Interviewer: The target is the pyridoxamine 5'-phosphate oxidase N-terminal domain-containing protein from Mycobacterium sp. MS1601.

Target sequence: MIPVDAVELLSGLNCGVLSTAGTGGRVQSSVVWVAHEAGIPVFSTIEGRLKTRNIRSNPNVSLLVHAVDNPYRYLEVRGRVDFSIDDDNALINSLAMRYLGQPVYTADATGAKRLKGVLHPEKVVWKAA

Starting binder sequence: GEEEEEEDEEEKEELKDDVEMIKEMAEYAIKKLKKYAGGKNEKLEKLIEKFEKAIENAGDSEEDLALLMALYAVLRKFLKKVKKKN

This is the structural model for those sequences.
């Protein structure tokens, strides 16, 4: 269970670093916008990206979020990710509004299929600096 | 192998996407700072001009991403400060 103070890092303008492992155990890290639903981390991705393919073959990930102005204040969540279709782009649009002030995210390539990743926590590391 | 080379190309495309994402975030932060600091703080205005040039000149390398992330962290500090004054 993620502490309430740590959940605040998922509600602001901090980016997350999502680390995934592919077949053969190769690790890939990438930057994602983050949110939460009742304290459960969520992030947006697109079908076909390496991080998405890694998760479909191995759902175990690490998501690290630190305060952008204080790297010693951070949350790492380890767990497994489920995907669902981002219906009507609701998640990516809500993220674009928070991070960019744009009510509709328009930068995706034609035909991009947005997914919601839900990270079910199994291990939580919280540094409340 | 061919699979490793395809993953390397996809990682480069993801890096390009990450750089674009942080550029857009930094531009939004600058837009808000300009709205607040218009004519009020010469030092901040000069810093904003430096940030705008850094954003324009940044390519899509890992070094460029790191620079833009550091720049964004500074922008976030200024935004927090000006919000508290208002």
């Amino acid at each position: 269970m993620i502490p309430v103070d740590a959940v605040e890092l998922l509600s602001g303008l901090n980016c997350g670093v999502l680390s995934t492992a592919g077949t053969g155990g190769r690790v890939q890290s990438s930057v994602v916008w983050v949110a939460h639903e009742a304290g459960i981390p969520v992030f947006s991705t697109i079908e076909g990206r390496l991080k998405t393919r890694n998760i479909r073959s191995n759902p175990n990930v690490s998501l690290l979020v630190h305060a952008v102005d204080n790297p010693y204040r951070y949350l790492e969540v380890r767990g497994r990710v489920d995907f669902s279709i981002d219906d009507d782009n609701a998640l990516i649009n809500s993220l674009a509004m928070r991070y960019l002030g744009q009510p509709v995210y328009t930068a995706d390539a034609t035909g991009a299929k947005r997914l919601k990743g839900v990270l079910h926590p199994e291990k939580v590391v919280w540094k409340a600096a | 192998g061919e699979e490793e080379e395809e993953e390397d190309e996809e990682e480069k495309e993801e890096l390009k996407d990450d750089v674009e994402m942080i550029k857009e975030m930094a531009e939004y932060a600058i837009k808000k700072l300009k709205k607040y600091a218009g004519g009020k703080n010469e030092k901040l205005e000069k810093l904003i001009e430096k940030f705008e040039k850094a954003i324009e000149n940044a390519g899509d390398s890992e070094e460029d991403l790191a620079l833009l992330m550091a720049l964004y962290a500074v922008l976030r500090k200024f935004l927090k400060k000006v919000k508290k004054k208002n």

All structures and binding effects here are computed, and none are measured.

What happens in the first trial, with E10Y, E11K and E14Q in the binder?

Designer: The binder is predicted to bind more weakly. Its Glu10 and Glu14 originally form salt bridges with the target's Arg53 and Lys51, while Glu11 rests against target Leu50. The variant cannot be placed reliably, so its contacts are unknown. Removing these acids beside a basic patch may be costly, but no single substitution can be blamed.

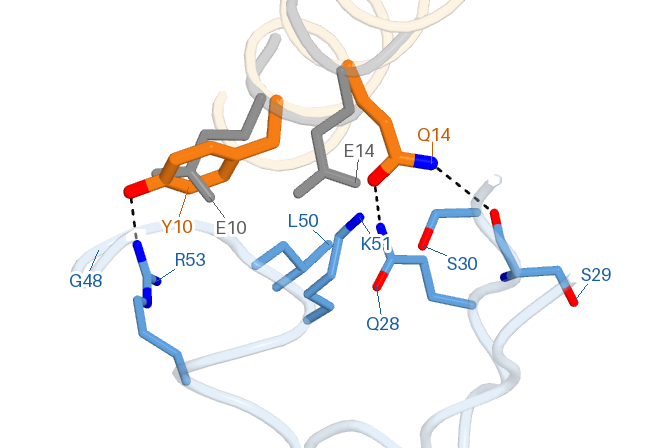
E14Q and E10Y near target Gln28, Leu50, Lys51 and Arg53, with old side chains gray, new ones orange and target residues blue. Dashes in these pictures mark polar contacts in a single prediction; a bond that most other predictions lack is treated as absent in the text.

Interviewer: Back on the starting design, what about E10D, E24R and R76A?

Designer: Computed binding is about the same. Asp10 keeps the bridge to target Arg53 and adds contact with Leu50, and Arg24 still meets target Leu100. On the binder's third helix, Ala76 retains target Val68 but loses Leu13. Opposing effects could be cancelling, and the starting design stays.

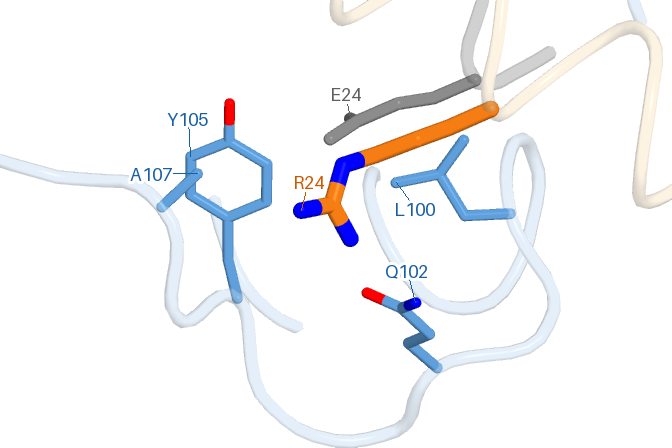
E24R with target Leu100, Gln102, Tyr105 and Ala107.

Interviewer: And I22Y alone?

Designer: That is a predicted gain, and it becomes the running best. Ile22, on the binder's first helix, has no consistent contact with the target, whereas Tyr22 reaches Val31 on a target strand. The longer aromatic side chain probably covers nonpolar surface that isoleucine cannot reach.

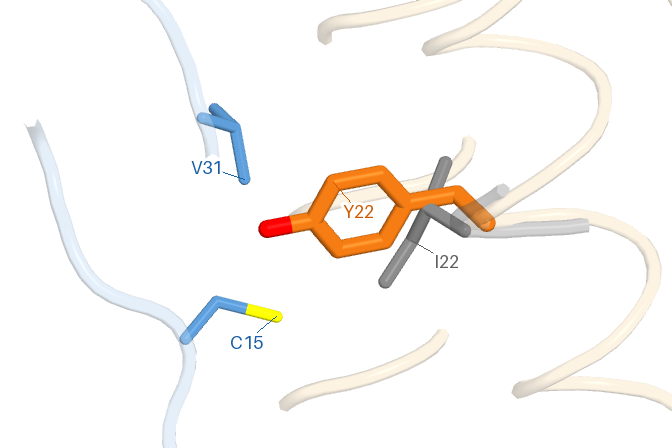
I22Y with target Cys15 and Val31.

Interviewer: What does E10K do?

Designer: It is predicted to be harmless, with no advantage, so Glu10 stays. Lys10 gives up the salt bridge but lies against target Leu50 and Arg53 and hydrogen-bonds to the backbone of Gly48. Meanwhile, the binder's Glu6 pairs with Arg53 and its Asp8 with Arg26, which may compensate for the reversed charge.

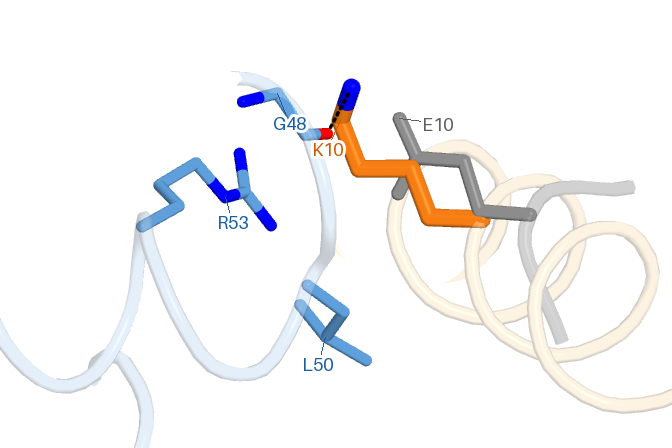
E10K with target Gly48, Leu50 and Arg53.

Interviewer: How do D17Q, Y22W and Y28Q fare together?

Designer: They bring a large predicted loss. In the running best, Asp17 pairs with target Arg49, Tyr22 covers Val31, and Tyr28 lies across Tyr99, Leu100 and Gly101. The variant has no dependable bound arrangement. The missing charge, the bulkier ring at 22 and the missing ring at 28 are all possible causes.

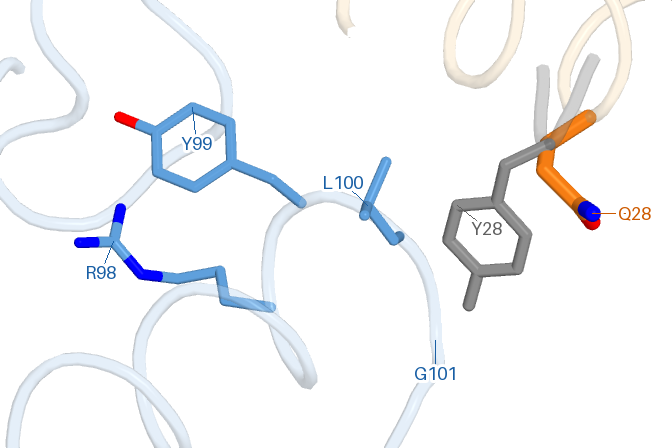
Y28Q with target Arg98, Tyr99, Leu100 and Gly101.

Interviewer: What about E14Y, D17E and Y28A?

Designer: Computed binding goes down, and again the binder's placement is uncertain. Glu14 had hydrogen-bonded to target Gln28 and the Leu50 backbone, where tyrosine may fit poorly. Glu17 keeps the charge that paired with Arg49, but alanine offers little to replace Tyr28 against the target's helix end. Their separate effects are unknown.

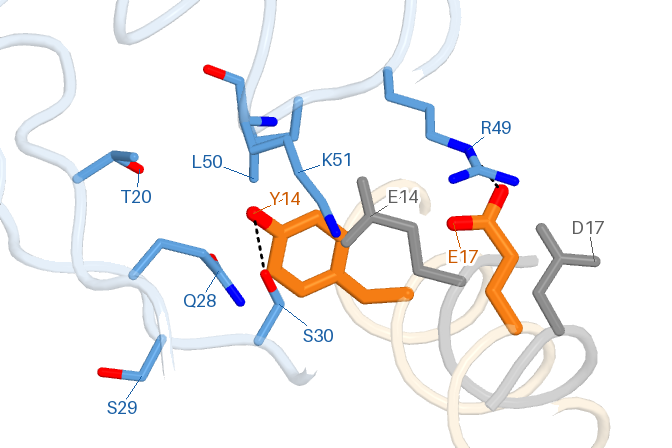
E14Y and D17E with target Gln28, Ser30, Arg49, Leu50 and Lys51.

Interviewer: And E7D, E11L and Y72M?

Designer: This set is computed to be unfavorable. Asp7 preserves the salt bridge to target Arg26, and Leu11 contacts Gln28 and Leu50, where Glu11 only grazed Leu50. However, Met72 loses the contact Tyr72 made with target Val68. That loss is a plausible cause, though it isn't isolated.

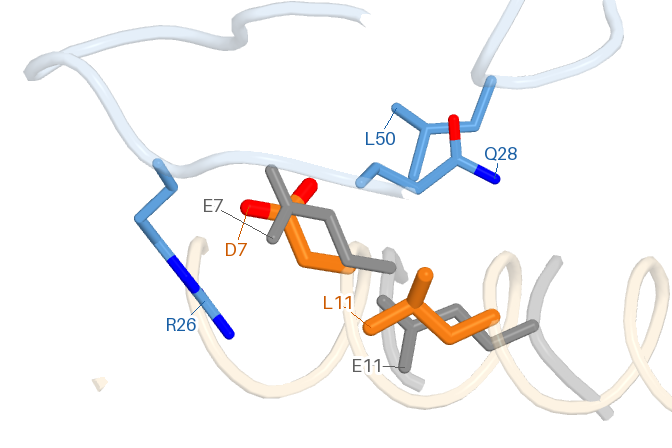
E7D and E11L with target Arg26, Gln28 and Leu50.

Interviewer: What comes of Y22V?

Designer: The binder is predicted to bind more weakly, so Tyr22 stays. Valine loses hold of target Val31, and a new contact between the binder's Glu11 and target Leu50 doesn't make up for it. Both valine and isoleucine fall short here, which suggests that reach matters as well as hydrophobicity.

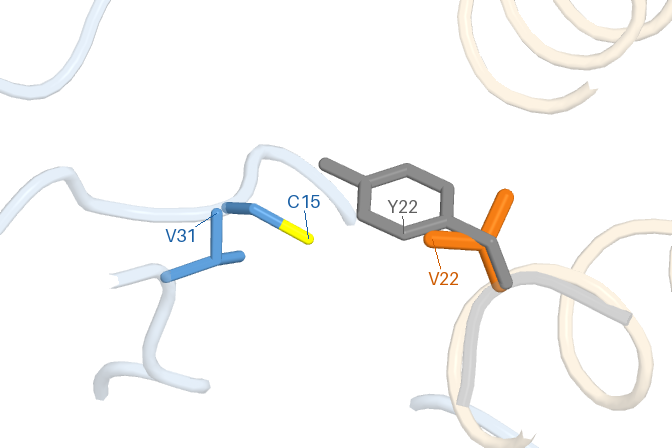
Y22V with target Cys15 and Val31.

Interviewer: How about E10D by itself?

Designer: Computed binding goes up, and Asp10 joins Tyr22 in the running best. It keeps the bridge to target Arg53 and adds Leu50. The binder's Glu14, Asp17 and Asp18 also settle against target Leu50, Arg49 and Ser30, respectively. The shorter acid may let this stretch of helix sit closer.

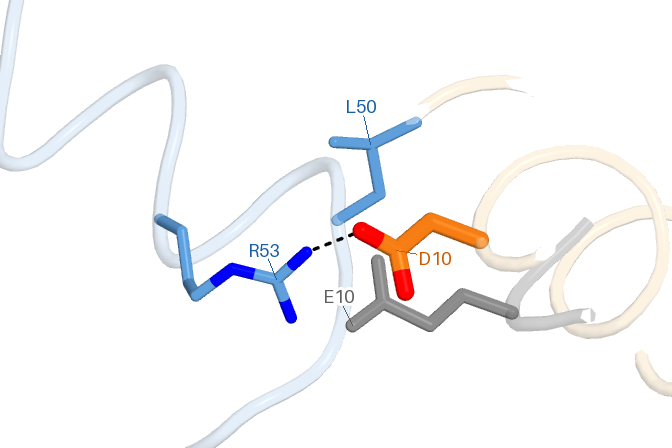
E10D with target Leu50 and Arg53.

Interviewer: What do E24K, Y72K and R76M do?

Designer: They are predicted to be very harmful. Lys24 still meets target Leu100 but loses Glu24's hydrogen bond to Tyr105. Lys72 trades contact with target Val68 for a hydrogen bond to the Leu13 backbone. Met76 touches both residues but loses Arg76's bond to that backbone. Farther away, the binder's Asp10 and Glu14 slip off Leu50 and the Lys51 salt bridge breaks, so the disturbance seems to spread.

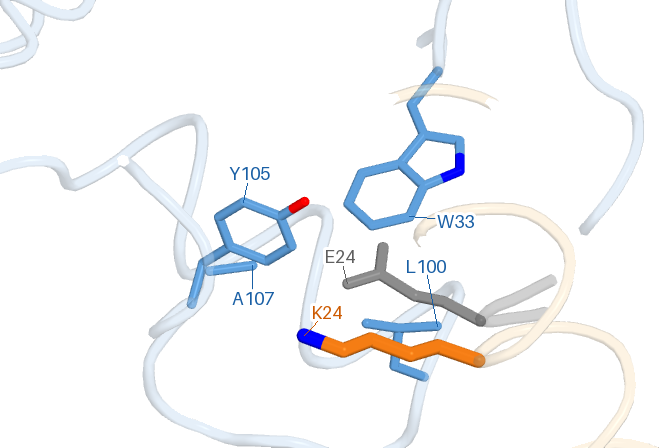
E24K with target Trp33, Leu100, Tyr105 and Ala107.

Interviewer: And E14S, M21L and R76I?

Designer: That is a predicted loss. Glu14 had a polar network with target Ser30, Leu50 and Lys51, while Ser14 only brushes Gln28 and Ser30. Leu21 keeps target Val31 and Trp33 but drops Val32, and Ile76 keeps Val68 but drops Leu13. The binder's Glu24 also loses its bond to Tyr105. Little seems to replace these polar contacts.

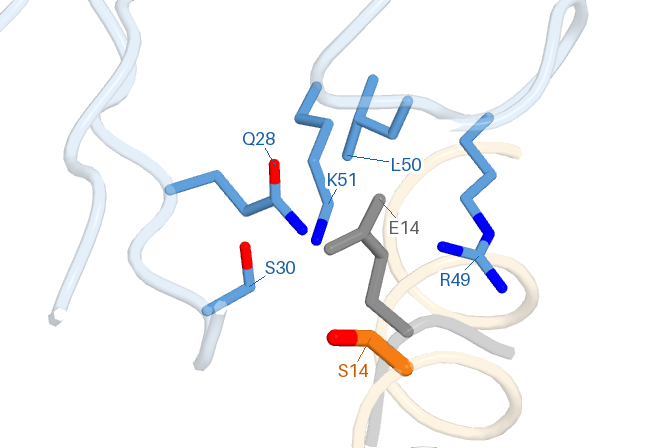
E14S with target Gln28, Ser30, Arg49, Leu50 and Lys51.

Interviewer: What if R76I is the only substitution?

Designer: Computed binding is essentially unchanged, and it isn't kept. Ile76 holds target Val68, and the binder's Tyr72 takes over the hydrogen bond to the Leu13 backbone. Its Lys80 moves against target Asp69, though Glu14 loses some contacts with Leu50 and Lys51. Arginine appears replaceable here.

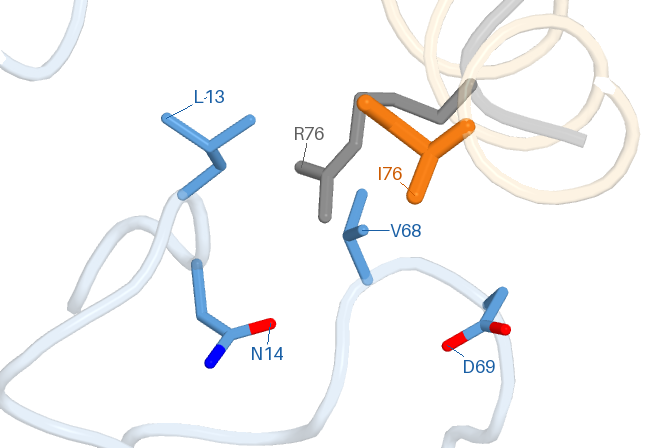
R76I with target Leu13, Asn14, Val68 and Asp69.

Interviewer: What about E14S, E20K and M21L?

Designer: This design is predicted to bind more tightly and becomes the running best. Ser14 hydrogen-bonds to target Gln28 in place of the glutamate's network, and Leu21 sits against Val31 and Trp33. Where Glu20 made no lasting contact, Lys20 lies along target Ala107 and donates a hydrogen bond to its backbone, which glutamate ordinarily cannot do. E14S and M21L were unfavorable alongside R76I, so Lys20 may make the difference, but it is never tried alone.

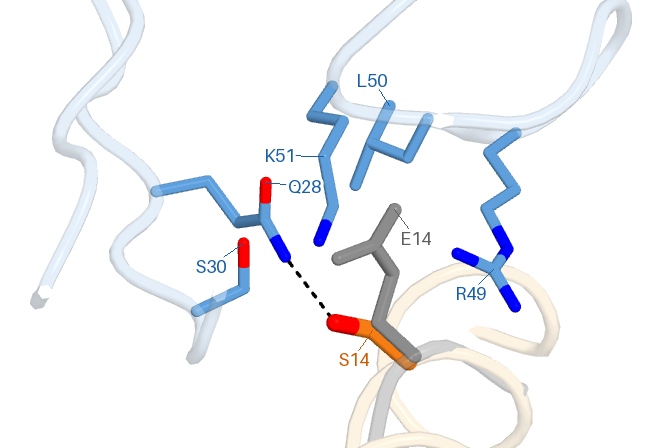
E14S with target Gln28, Ser30, Arg49, Leu50 and Lys51.

Interviewer: And E62T, R76I and K80R?

Designer: They are computed to be favorable, and all are carried forward. Position 62 stays off the target with either residue. Ile76 keeps target Val68, Tyr72 again takes over the bond to the Leu13 backbone, and Arg80 maintains the salt bridge to Asp69. Arginine's broad charged group may suit that acid, but the contacts don't clearly explain the gain.

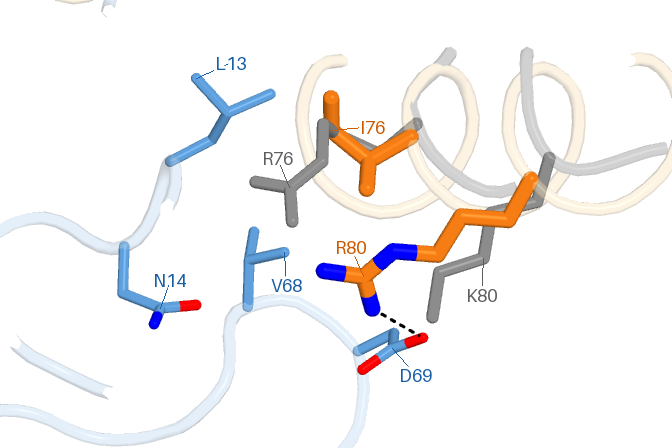
R76I and K80R with target Leu13, Asn14, Val68 and Asp69.

Interviewer: What does E7L do?

Designer: It is predicted to be harmless but no better, so Glu7 stays. The salt bridge to target Arg26 disappears, and leucine finds no regular partner. That bridge lies at the edge of the interface and probably contributes little.

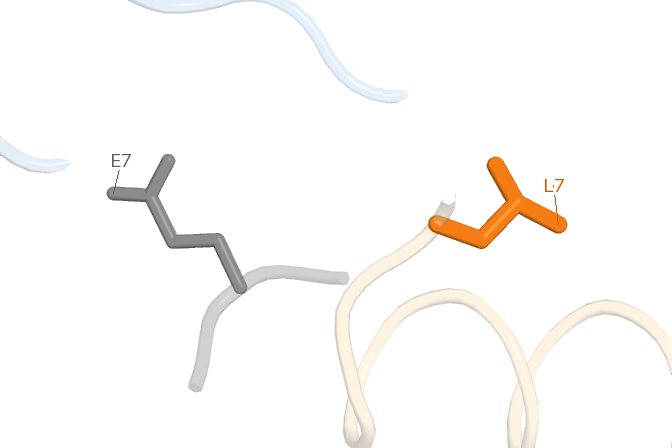
E7L, with the old binder laid onto the new pose and no target residue close enough to be drawn.

Interviewer: How do D18N, E24D and K77L fare?

Designer: Computed binding goes down sharply. Asn18 still touches target Val31 but loses Ser30 and the hydrogen bond to the Val31 backbone. Asp24 keeps Leu100 but loses Tyr105, perhaps because it is too short. Leu77 only skims target Asp69, which Lys77 lay against. The binder's Ser14 and Lys20 also let go of Gln28 and Ala107, so the blame can't be assigned to one site.

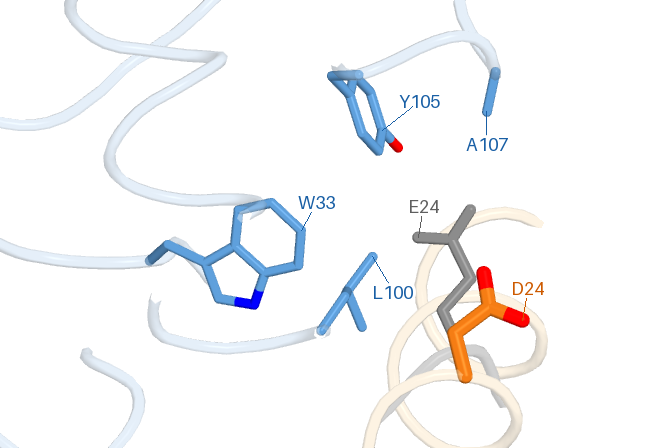
E24D with target Trp33, Leu100, Tyr105 and Ala107.

Interviewer: Which design is best overall?

Designer: The one carrying E10D, E14S, E20K, M21L, I22Y, E62T, R76I and K80R. It is predicted to bind much more tightly than the start, with a confidently modelled interface.

Final binder sequence: GEEEEEEDEDEKESLKDDVKLYKEMAEYAIKKLKKYAGGKNEKLEKLIEKFEKAIENAGDSTEDLALLMALYAVLIKFLRKVKKKN

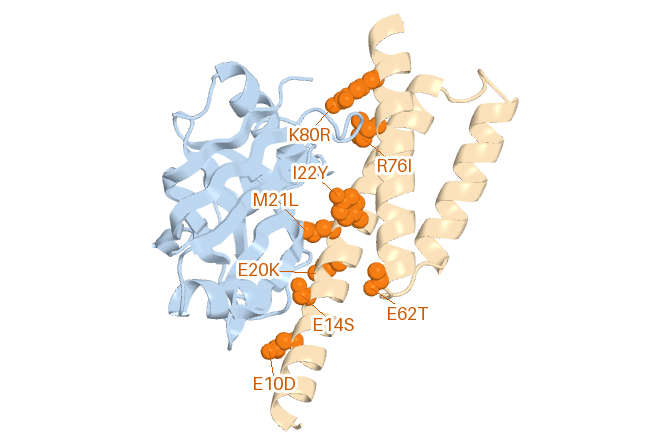
The whole final complex, with the target pale blue, the binder pale orange and side chains that differ from the start as orange spheres.

Interviewer: So what does this target want from a binder?

Designer: The predictions favor a first helix with a nonpolar middle: Leu21, Tyr22, Met25 and Tyr28 cover the target's Cys15, Val31, Trp33, Tyr99 and Leu100. Polar residues surround it. The binder's Asp10 and Asp17 pair with target Arg53 and Arg49, while Ser14 hydrogen-bonds to Gln28, Asp18 to the Val31 backbone, Lys20 to the Ala107 backbone and Glu24 to Tyr105. On the third helix, they favor Tyr72 and Ile76 against target Val68, with basic residues at 77 and 80 facing Asp69.

The clearest single-substitution evidence supports tyrosine's reach at binder position 22 and a short acid at 10, while 7 and 76 look tolerant. Avoid short branched side chains at 22. Be wary, too, of removing the rings at 28 and 72, stripping several acids at once, or breaking the hydrogen bonds from 18 and 24, although those predicted losses all come from combined substitutions.